The target is a bacterial acylphosphatase.

Target sequence: MMQTLQINVKGKVQGVTYRETTRRKAVTLGLTGTVENLNNGDVLIIATGEQDILEGFVRWCHKGPQLASVSDVSFTEIPIRQFTGFSIKK

Starting nanobody binder (numbered sequentially along the chain): QVQLVESGGGLVQAGGSLRLSCAASESIPSIKSMGWFRQAPGPEREFVATIATILNITYYRNSVKGRFTISRDNAKNTVYLQMNNMKPEDTAVYYCAAFERILASSASEVSYWGQGTQVTVSS

Modelled complex:
């Protein structure tokens, strides 16, 4: 079952290769969507894919790249959106 | 065998706040998240929010995001739902629920239910 999640990542997550590592991970998993830095220091991810793949991806978001220090991952389900790939927004 | 015990329900004015608690009688390794559903008159139980049992990963119904906050005290096997800026449409029986996966929001996926606590928001 395909879903779209809006994922908000808090912590030391900007300036630590989080967006680039997220894009790479999402592409490897066959997910589509976007990742962007927010002005409040968070990272926002929109990801579309199969439920089981998304569950693993959300767990990975709490890990992040080695330099990141993630304190919280929160998400909601939003209406399904299709993307042509996985890109960094800025 | 695990029992989920809710507390903190009651009557609140619109715009007010309540905090619900759910204490689990024991920790079960197969349970991956705990959280809350609610049931208003008529429709079926509606997913509200969950928190993973190990990592700080939270899942919210979109309509409550920003108003409700779920949290966990690992030492007490307890999850909390802080409900702020409450509205009459939040009136419902709130049920604690436990799931065997993080990305679950269907009532049919719930492994354990609490008995429910009434929350009433007056205008």
């Amino acid at each position: 079952m395909m879903q779209t999640l809006q994922i908000n990542v808090k912590g030391k997550v900007q300036g630590v290769t989080y967006r680039e590592t997220t894009r790479r991970k999402a592409v490897t998993l066959g997910l589509t969507g976007t990742v962007e830095n927010l002005n409040n220091g968070d990272v926002l991810i929109i990801a579309t894919g199969e439920q089981d793949i998304l569950e693993g991806f959300v767990r990975w978001c709490h890990k992040g790249p080695q330099l990141a220090s993630v304190s919280d991952v929160s998400f909601t389900e939003i209406p399904i959106r299709q993307f042509t790939g996985f890109s960094i927004k800025k | 065998q695990v029992q989920l015990v809710e507390s903190g329900g009651g009557l609140v004015q619109a715009g007010g706040s309540l905090r619900l608690s759910c204490a689990a009688s024991e920790s079960i390794p197969s349970i991956k998240s705990m959280g809350w559903f609610r049931q208003a008159p008529g429709p079926e139980r509606e997913f509200v929010a969950t928190i993973a049992t190990i990592l700080n990963i939270t899942y919210y119904r979109n309509s409550v995001k920003g108003r409700f906050t779920i949290s966990r005290d690992n030492a007490k096997n307890t999850v909390y739902l802080q409900m702020n800026n409450m509205k009459p449409e939040d009136t419902a029986v709130y049920y604690c629920a436990a799931f065997e996966r993080i990305l679950a929001s269907s009532a049919s996926e719930v492994s354990y239910w609490g008995q429910g606590t009434q929350v009433t928001v007056s205008s």

Structures and outcomes alike are computed rather than measured, with each substitution judged by how a prediction model rates the interface.

## Step 1: Lys32→Asp

Lys32→Asp scores far below the starting design, which remains the parent. This CDR1 lysine has no steady target contact, yet the variant cannot be placed reliably on the target. The charge reversal may disturb the binder's loops or electrostatics, but the contacts offer no explanation.

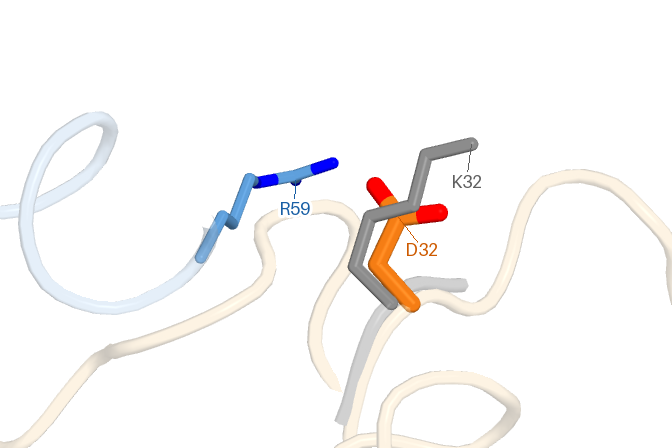
Lys32→Asp overlaid on the parent's pose near target Arg59, with the old side chain gray, the new one orange and the target blue. Throughout, dashed lines are the polar contacts of just the one model drawn; the discussion ignores those that don't recur across predictions.

## Step 2: Ile57→Val/Thr58→Ile

The predicted effect of Ile57→Val/Thr58→Ile is strongly negative. In the parent's CDR2, Ile57 rests against target Val58, His62, Val73 and Phe75, while Thr58 pairs backbone to backbone with target Val73 and Phe75. The variant has no dependable binding mode. Either the smaller side chain at 57 or the lost hydroxyl at 58 could be responsible.

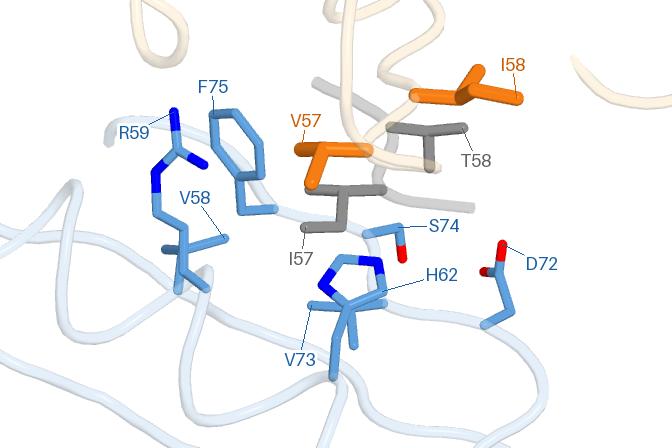
Ile57→Val/Thr58→Ile beside target Val58, His62, Val73 and Phe75.

## Step 3: Leu55→Glu

Leu55→Glu outperforms the parent in silico and is carried forward. The CDR2 leucine touches only His62 on a target helix. Glutamate keeps that contact and adds a salt bridge to target Arg59, a likely source of the gain. Binder Ile57 also picks up contact with that arginine, and binder Ile102 with the target's own Glu55.

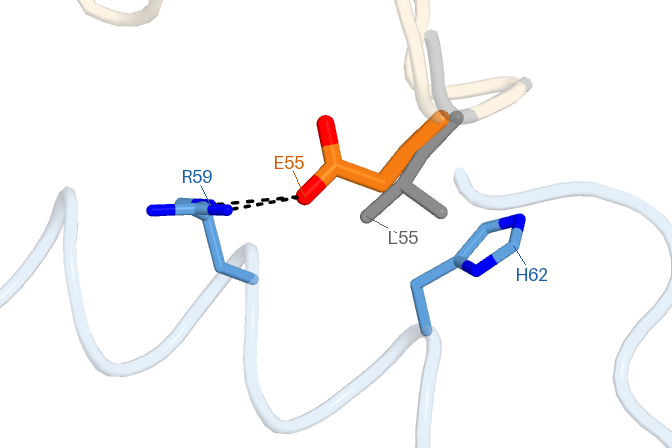
Leu55→Glu beside target Arg59 and His62.

## Step 4: Glu55→Arg

With Glu55→Arg, the binder scores below its new parent. Contact with target His62 survives, but the salt bridge goes, and a positive charge now sits near target Arg59, presumably repelling it. Binder Ile57 also loses its contacts with target Val58 and Arg59.

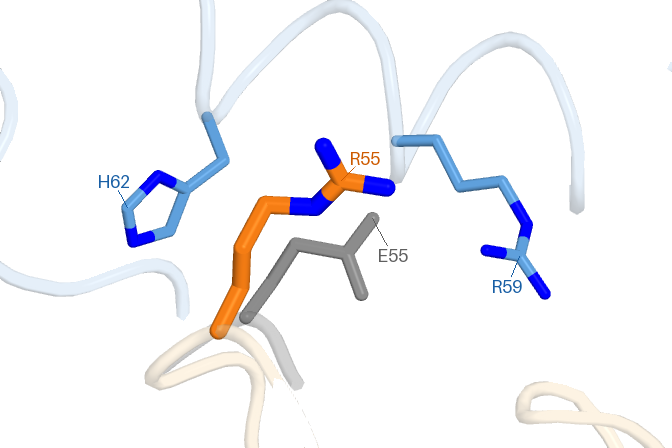
Binder Glu55→Arg with target Arg59 and His62.

## Step 5: Phe99→Leu/Ser106→Arg

Phe99→Leu/Ser106→Arg has a positive predicted effect, and the variant becomes the parent. Neither CDR3 position touches the target steadily before or after, and binder Leu103 loses a backbone hydrogen bond to target Gln51. The contacts do not explain the gain. An effect on loop shape or charge is possible, and neither substitution can be credited alone.

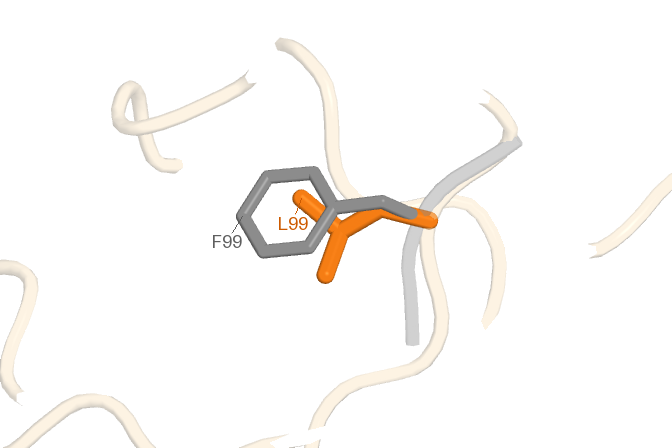
Phe99→Leu, with no target residue near enough to show.

## Step 6: Ser30→Arg

Ser30→Arg scores about level with the parent and is not kept. Neither side chain engages the target from this CDR1 position, so the added charge apparently finds no partner.

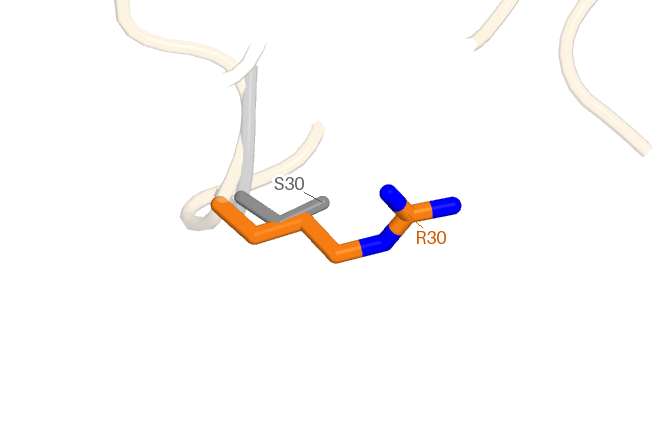
Ser30→Arg, with no target residue within drawing range.

## Step 7: Glu55→Ser

Glu55→Ser underperforms by a wide margin in silico. Serine stays against target His62 and forms a backbone hydrogen bond to it, but cannot replace the salt bridge to target Arg59. Next door, binder Asn56 loses hydrogen bonds to target His62, Ser71 and Asp72, suggesting that the glutamate also helps position its neighbor.

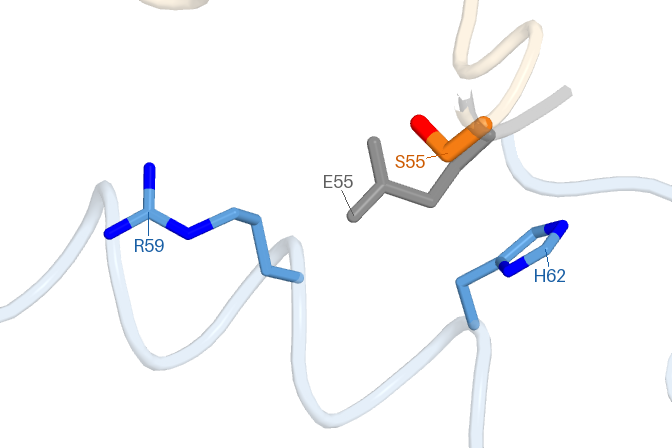
Binder Glu55→Ser near target Arg59 and His62.

## Step 8: Tyr59→His/Arg101→Ile

Tyr59→His/Arg101→Ile scores below the parent. In CDR2, histidine retains the tyrosine's contact with target Phe75 but not with Thr76. In CDR3, Arg101's salt bridges to target Asp52 and Glu55 give way to a glancing touch from isoleucine. Losing the charge pairing is a plausible cause, although the two substitutions are not separated.

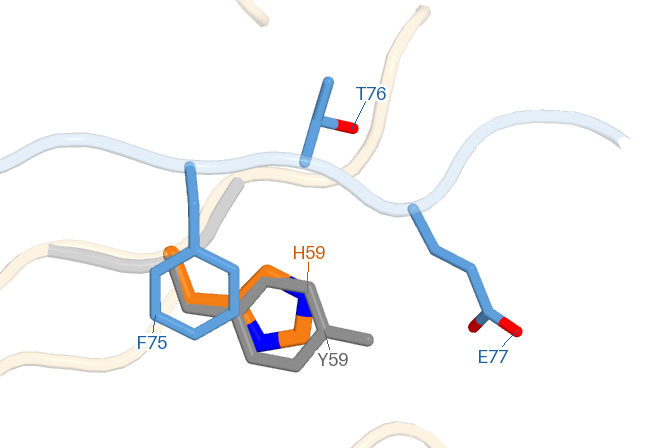
Tyr59→His alongside target Phe75, Thr76 and Glu77.

## Step 9: Tyr59→Gly

The predicted effect of Tyr59→Gly is roughly neutral, and the parent stays. The ring's packing against target Phe75 and Thr76 all but vanishes. New hydrogen bonds, from the backbone of binder Tyr60 to target Thr76 and from binder Glu109 to target Gln51, may compensate.

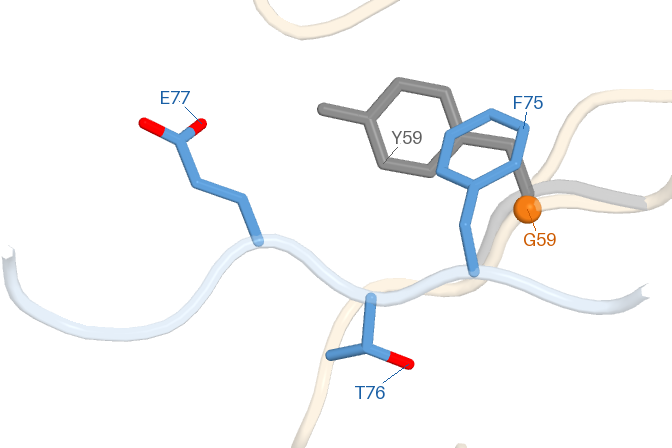
Tyr59→Gly with target Phe75, Thr76 and Glu77.

## Step 10: Ile57→Arg

Ile57→Arg scores far below the parent. The isoleucine occupies a largely nonpolar site between the target's helix (Val58, Arg59, His62) and strand (Val73, Phe75), whereas the variant yields no trustworthy complex. A long, charged side chain probably fits poorly there, especially beside target Arg59.

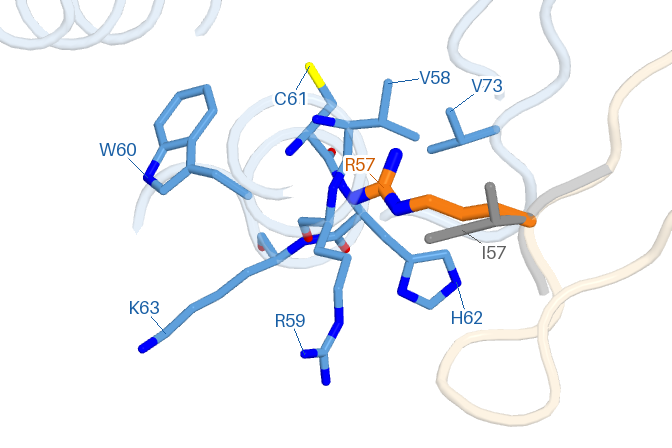
Ile57→Arg overlaid on the parent's pose among target Val58, Arg59, His62 and Val73.

## Step 11: Leu103→Tyr

Leu103→Tyr performs much like the parent in silico and is not adopted. The CDR3 leucine nestles among target Leu5, Gln51, Leu54, Glu55 and Phe75. Tyrosine gives up both target leucines and a backbone hydrogen bond to target Glu55, but hydrogen-bonds to target Gln3, in what seems an even trade.

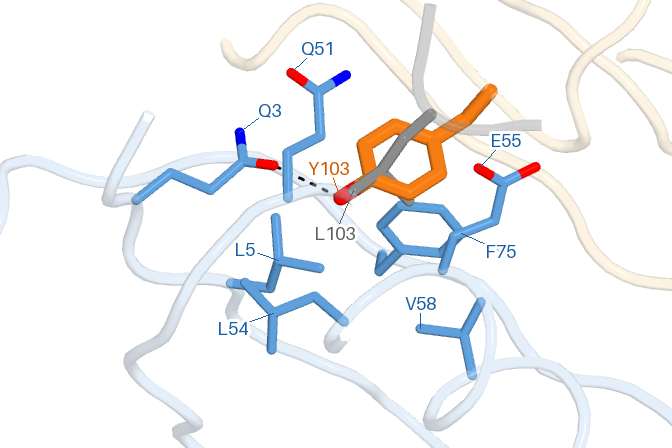
Leu103→Tyr among target Gln3, Leu5, Gln51, Leu54, Glu55 and Phe75.

## Step 12: Tyr59→Ser

For Tyr59→Ser, the predicted effect is negative. Serine hydrogen-bonds to the backbone of target Phe75 but leaves Thr76, and despite new bonds elsewhere, binder Asn56 loses its hydrogen bond to target Asp72. Since glycine is tolerated here, loss of the ring alone is an insufficient explanation; the disturbance at Asn56 may matter more.

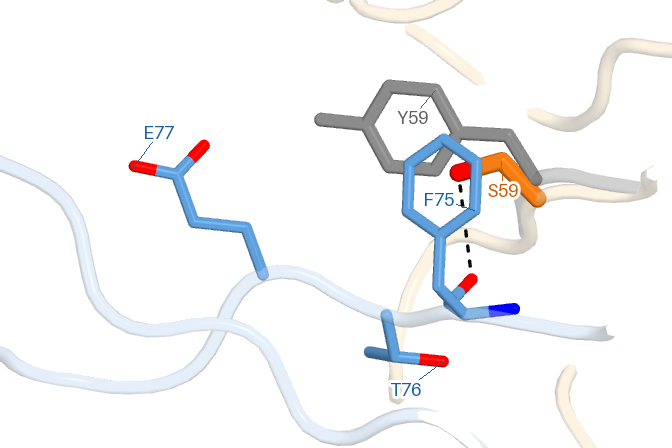
Tyr59→Ser next to target Phe75, Thr76 and Glu77.

## Step 13: Arg101→Tyr/Leu103→Tyr

Arg101→Tyr/Leu103→Tyr underperforms the parent in silico. Binder Tyr103 again bonds to target Gln3, while Tyr101 only grazes target Glu55 and forms neither of the arginine's salt bridges. Because Leu103→Tyr alone is neutral, removal of Arg101 is the likelier cause.

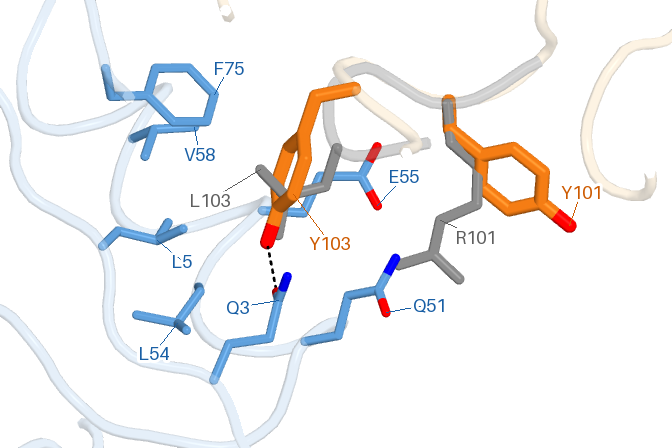
Arg101→Tyr/Leu103→Tyr near target Gln3, Gln51, Glu55 and Phe75.

## Step 14: Glu55→Asp/Tyr59→Arg

Glu55→Asp/Tyr59→Arg has a large negative predicted effect. Aspartate still pairs with target Arg59, and the binder's new arginine adds a salt bridge to target Glu77. Yet binder Asn56 loses the same hydrogen bonds as in step 7. The shorter acid may pull the loop out of position, though the arginine could also contribute.

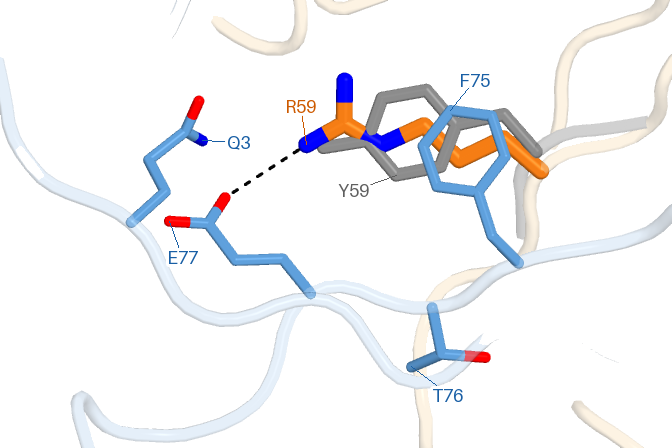
Binder Tyr59→Arg with target Gln3, Phe75, Thr76 and Glu77.

## Step 15: Ile57→Tyr

Ile57→Tyr underperforms heavily in silico. Tyrosine keeps most of the isoleucine's partners and hydrogen-bonds to the backbone of target Arg59, but no longer meets target Phe75. Binder Glu55 also loses its salt bridge. The ring appears too bulky to fit without displacing its neighbors.

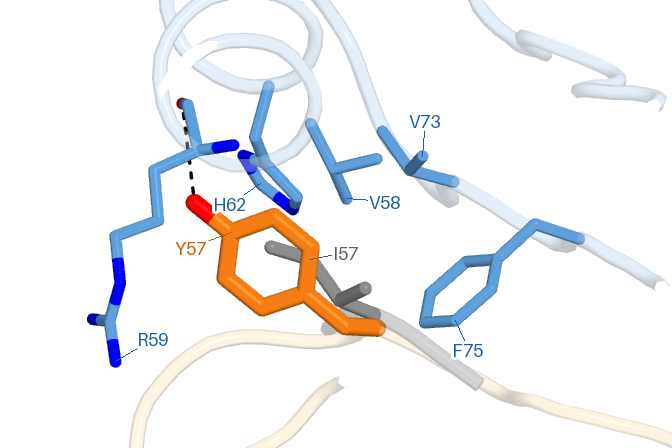
Ile57→Tyr among target Val58, Arg59, His62, Val73 and Phe75.

## Step 16: Glu55→Asp/Thr58→Ser

The Glu55→Asp/Thr58→Ser variant scores far below the parent. Aspartate holds the salt bridge to target Arg59 but leaves His62, and serine loses the threonine's backbone pairing with target Val73 and Phe75. Binder Asn56 again sheds hydrogen bonds. Both aspartate variants suggest that length matters as well as charge at binder position 55, although neither isolates that substitution.

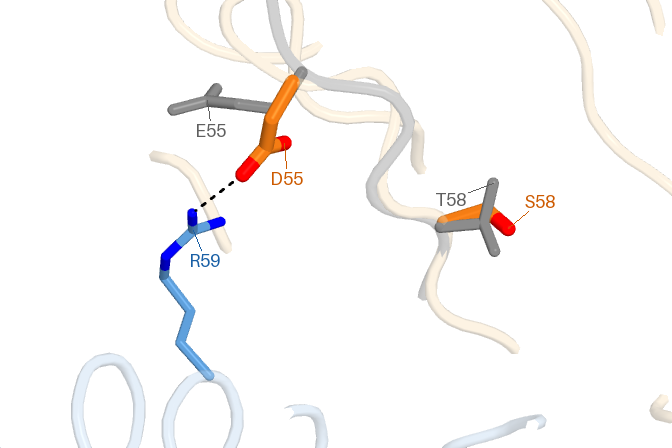
Binder Glu55→Asp/Thr58→Ser near target Arg59, with the parent overlaid on the variant's pose.

## Step 17: Ile57→Thr/Arg101→Thr

The predicted effect of Ile57→Thr/Arg101→Thr is sharply negative. Binder Thr57 keeps contact with Val73 and Phe75 on the target strand but loses the helix, and Thr101 cannot form the salt bridges to target Asp52 and Glu55. Nonpolar packing and charge pairing diminish together, so their shares in the decline are unknown.

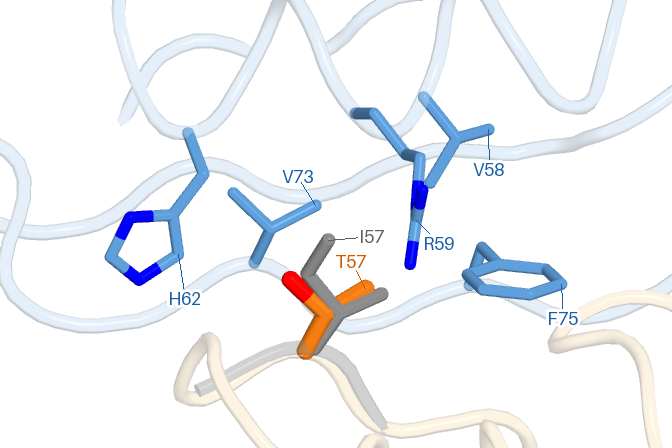
Ile57→Thr with target Val58, Arg59, His62, Val73 and Phe75.

## The final design and the target's preferences

The best design is the parent from step 5, carrying Leu55→Glu/Phe99→Leu/Ser106→Arg. It scores far above the starting nanobody, and its interface is predicted with confidence.

Final sequence: QVQLVESGGGLVQAGGSLRLSCAASESIPSIKSMGWFRQAPGPEREFVATIATIENITYYRNSVKGRFTISRDNAKNTVYLQMNNMKPEDTAVYYCAALERILASRASEVSYWGQGTQVTVSS

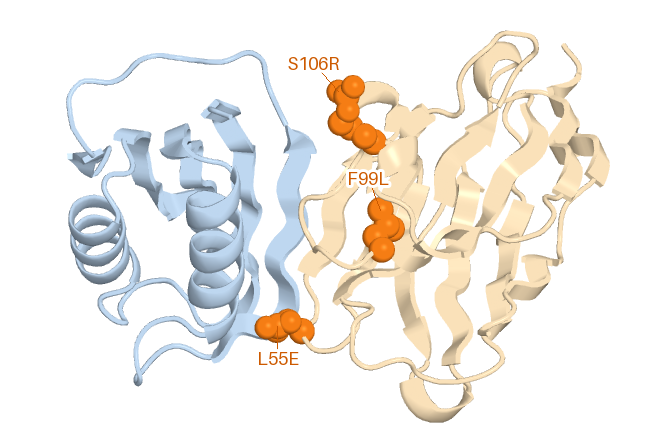
The whole final complex, with the target pale blue, the binder pale orange and the substituted side chains as orange spheres.

The predictions favor a binder that pairs its backbone with the target strand at Val73 and Phe75, through binder Asn56, Thr58 and Tyr60, while its side chains engage the adjacent helix. Binder position 57 does best with the medium-sized, nonpolar isoleucine. In CDR3, Ile102 and Leu103 add packing around target Phe75, with tyrosine tolerated at 103.

Two charged residues complement the helix: glutamate at binder position 55 for target Arg59, and arginine at binder position 101 for target Asp52 and Glu55. Binder Leu99 and Arg106 are favored as a pair, for reasons the contacts do not reveal.

The predictions disfavor arginine or tyrosine at binder position 57, a positive or shorter side chain at 55, removal of Arg101, and aspartate in place of Lys32. Binder position 59 accepts tyrosine or glycine but fares worse with serine. In these models, a new polar contact does not rescue a variant that loses the hydrogen bonds of binder Asn56.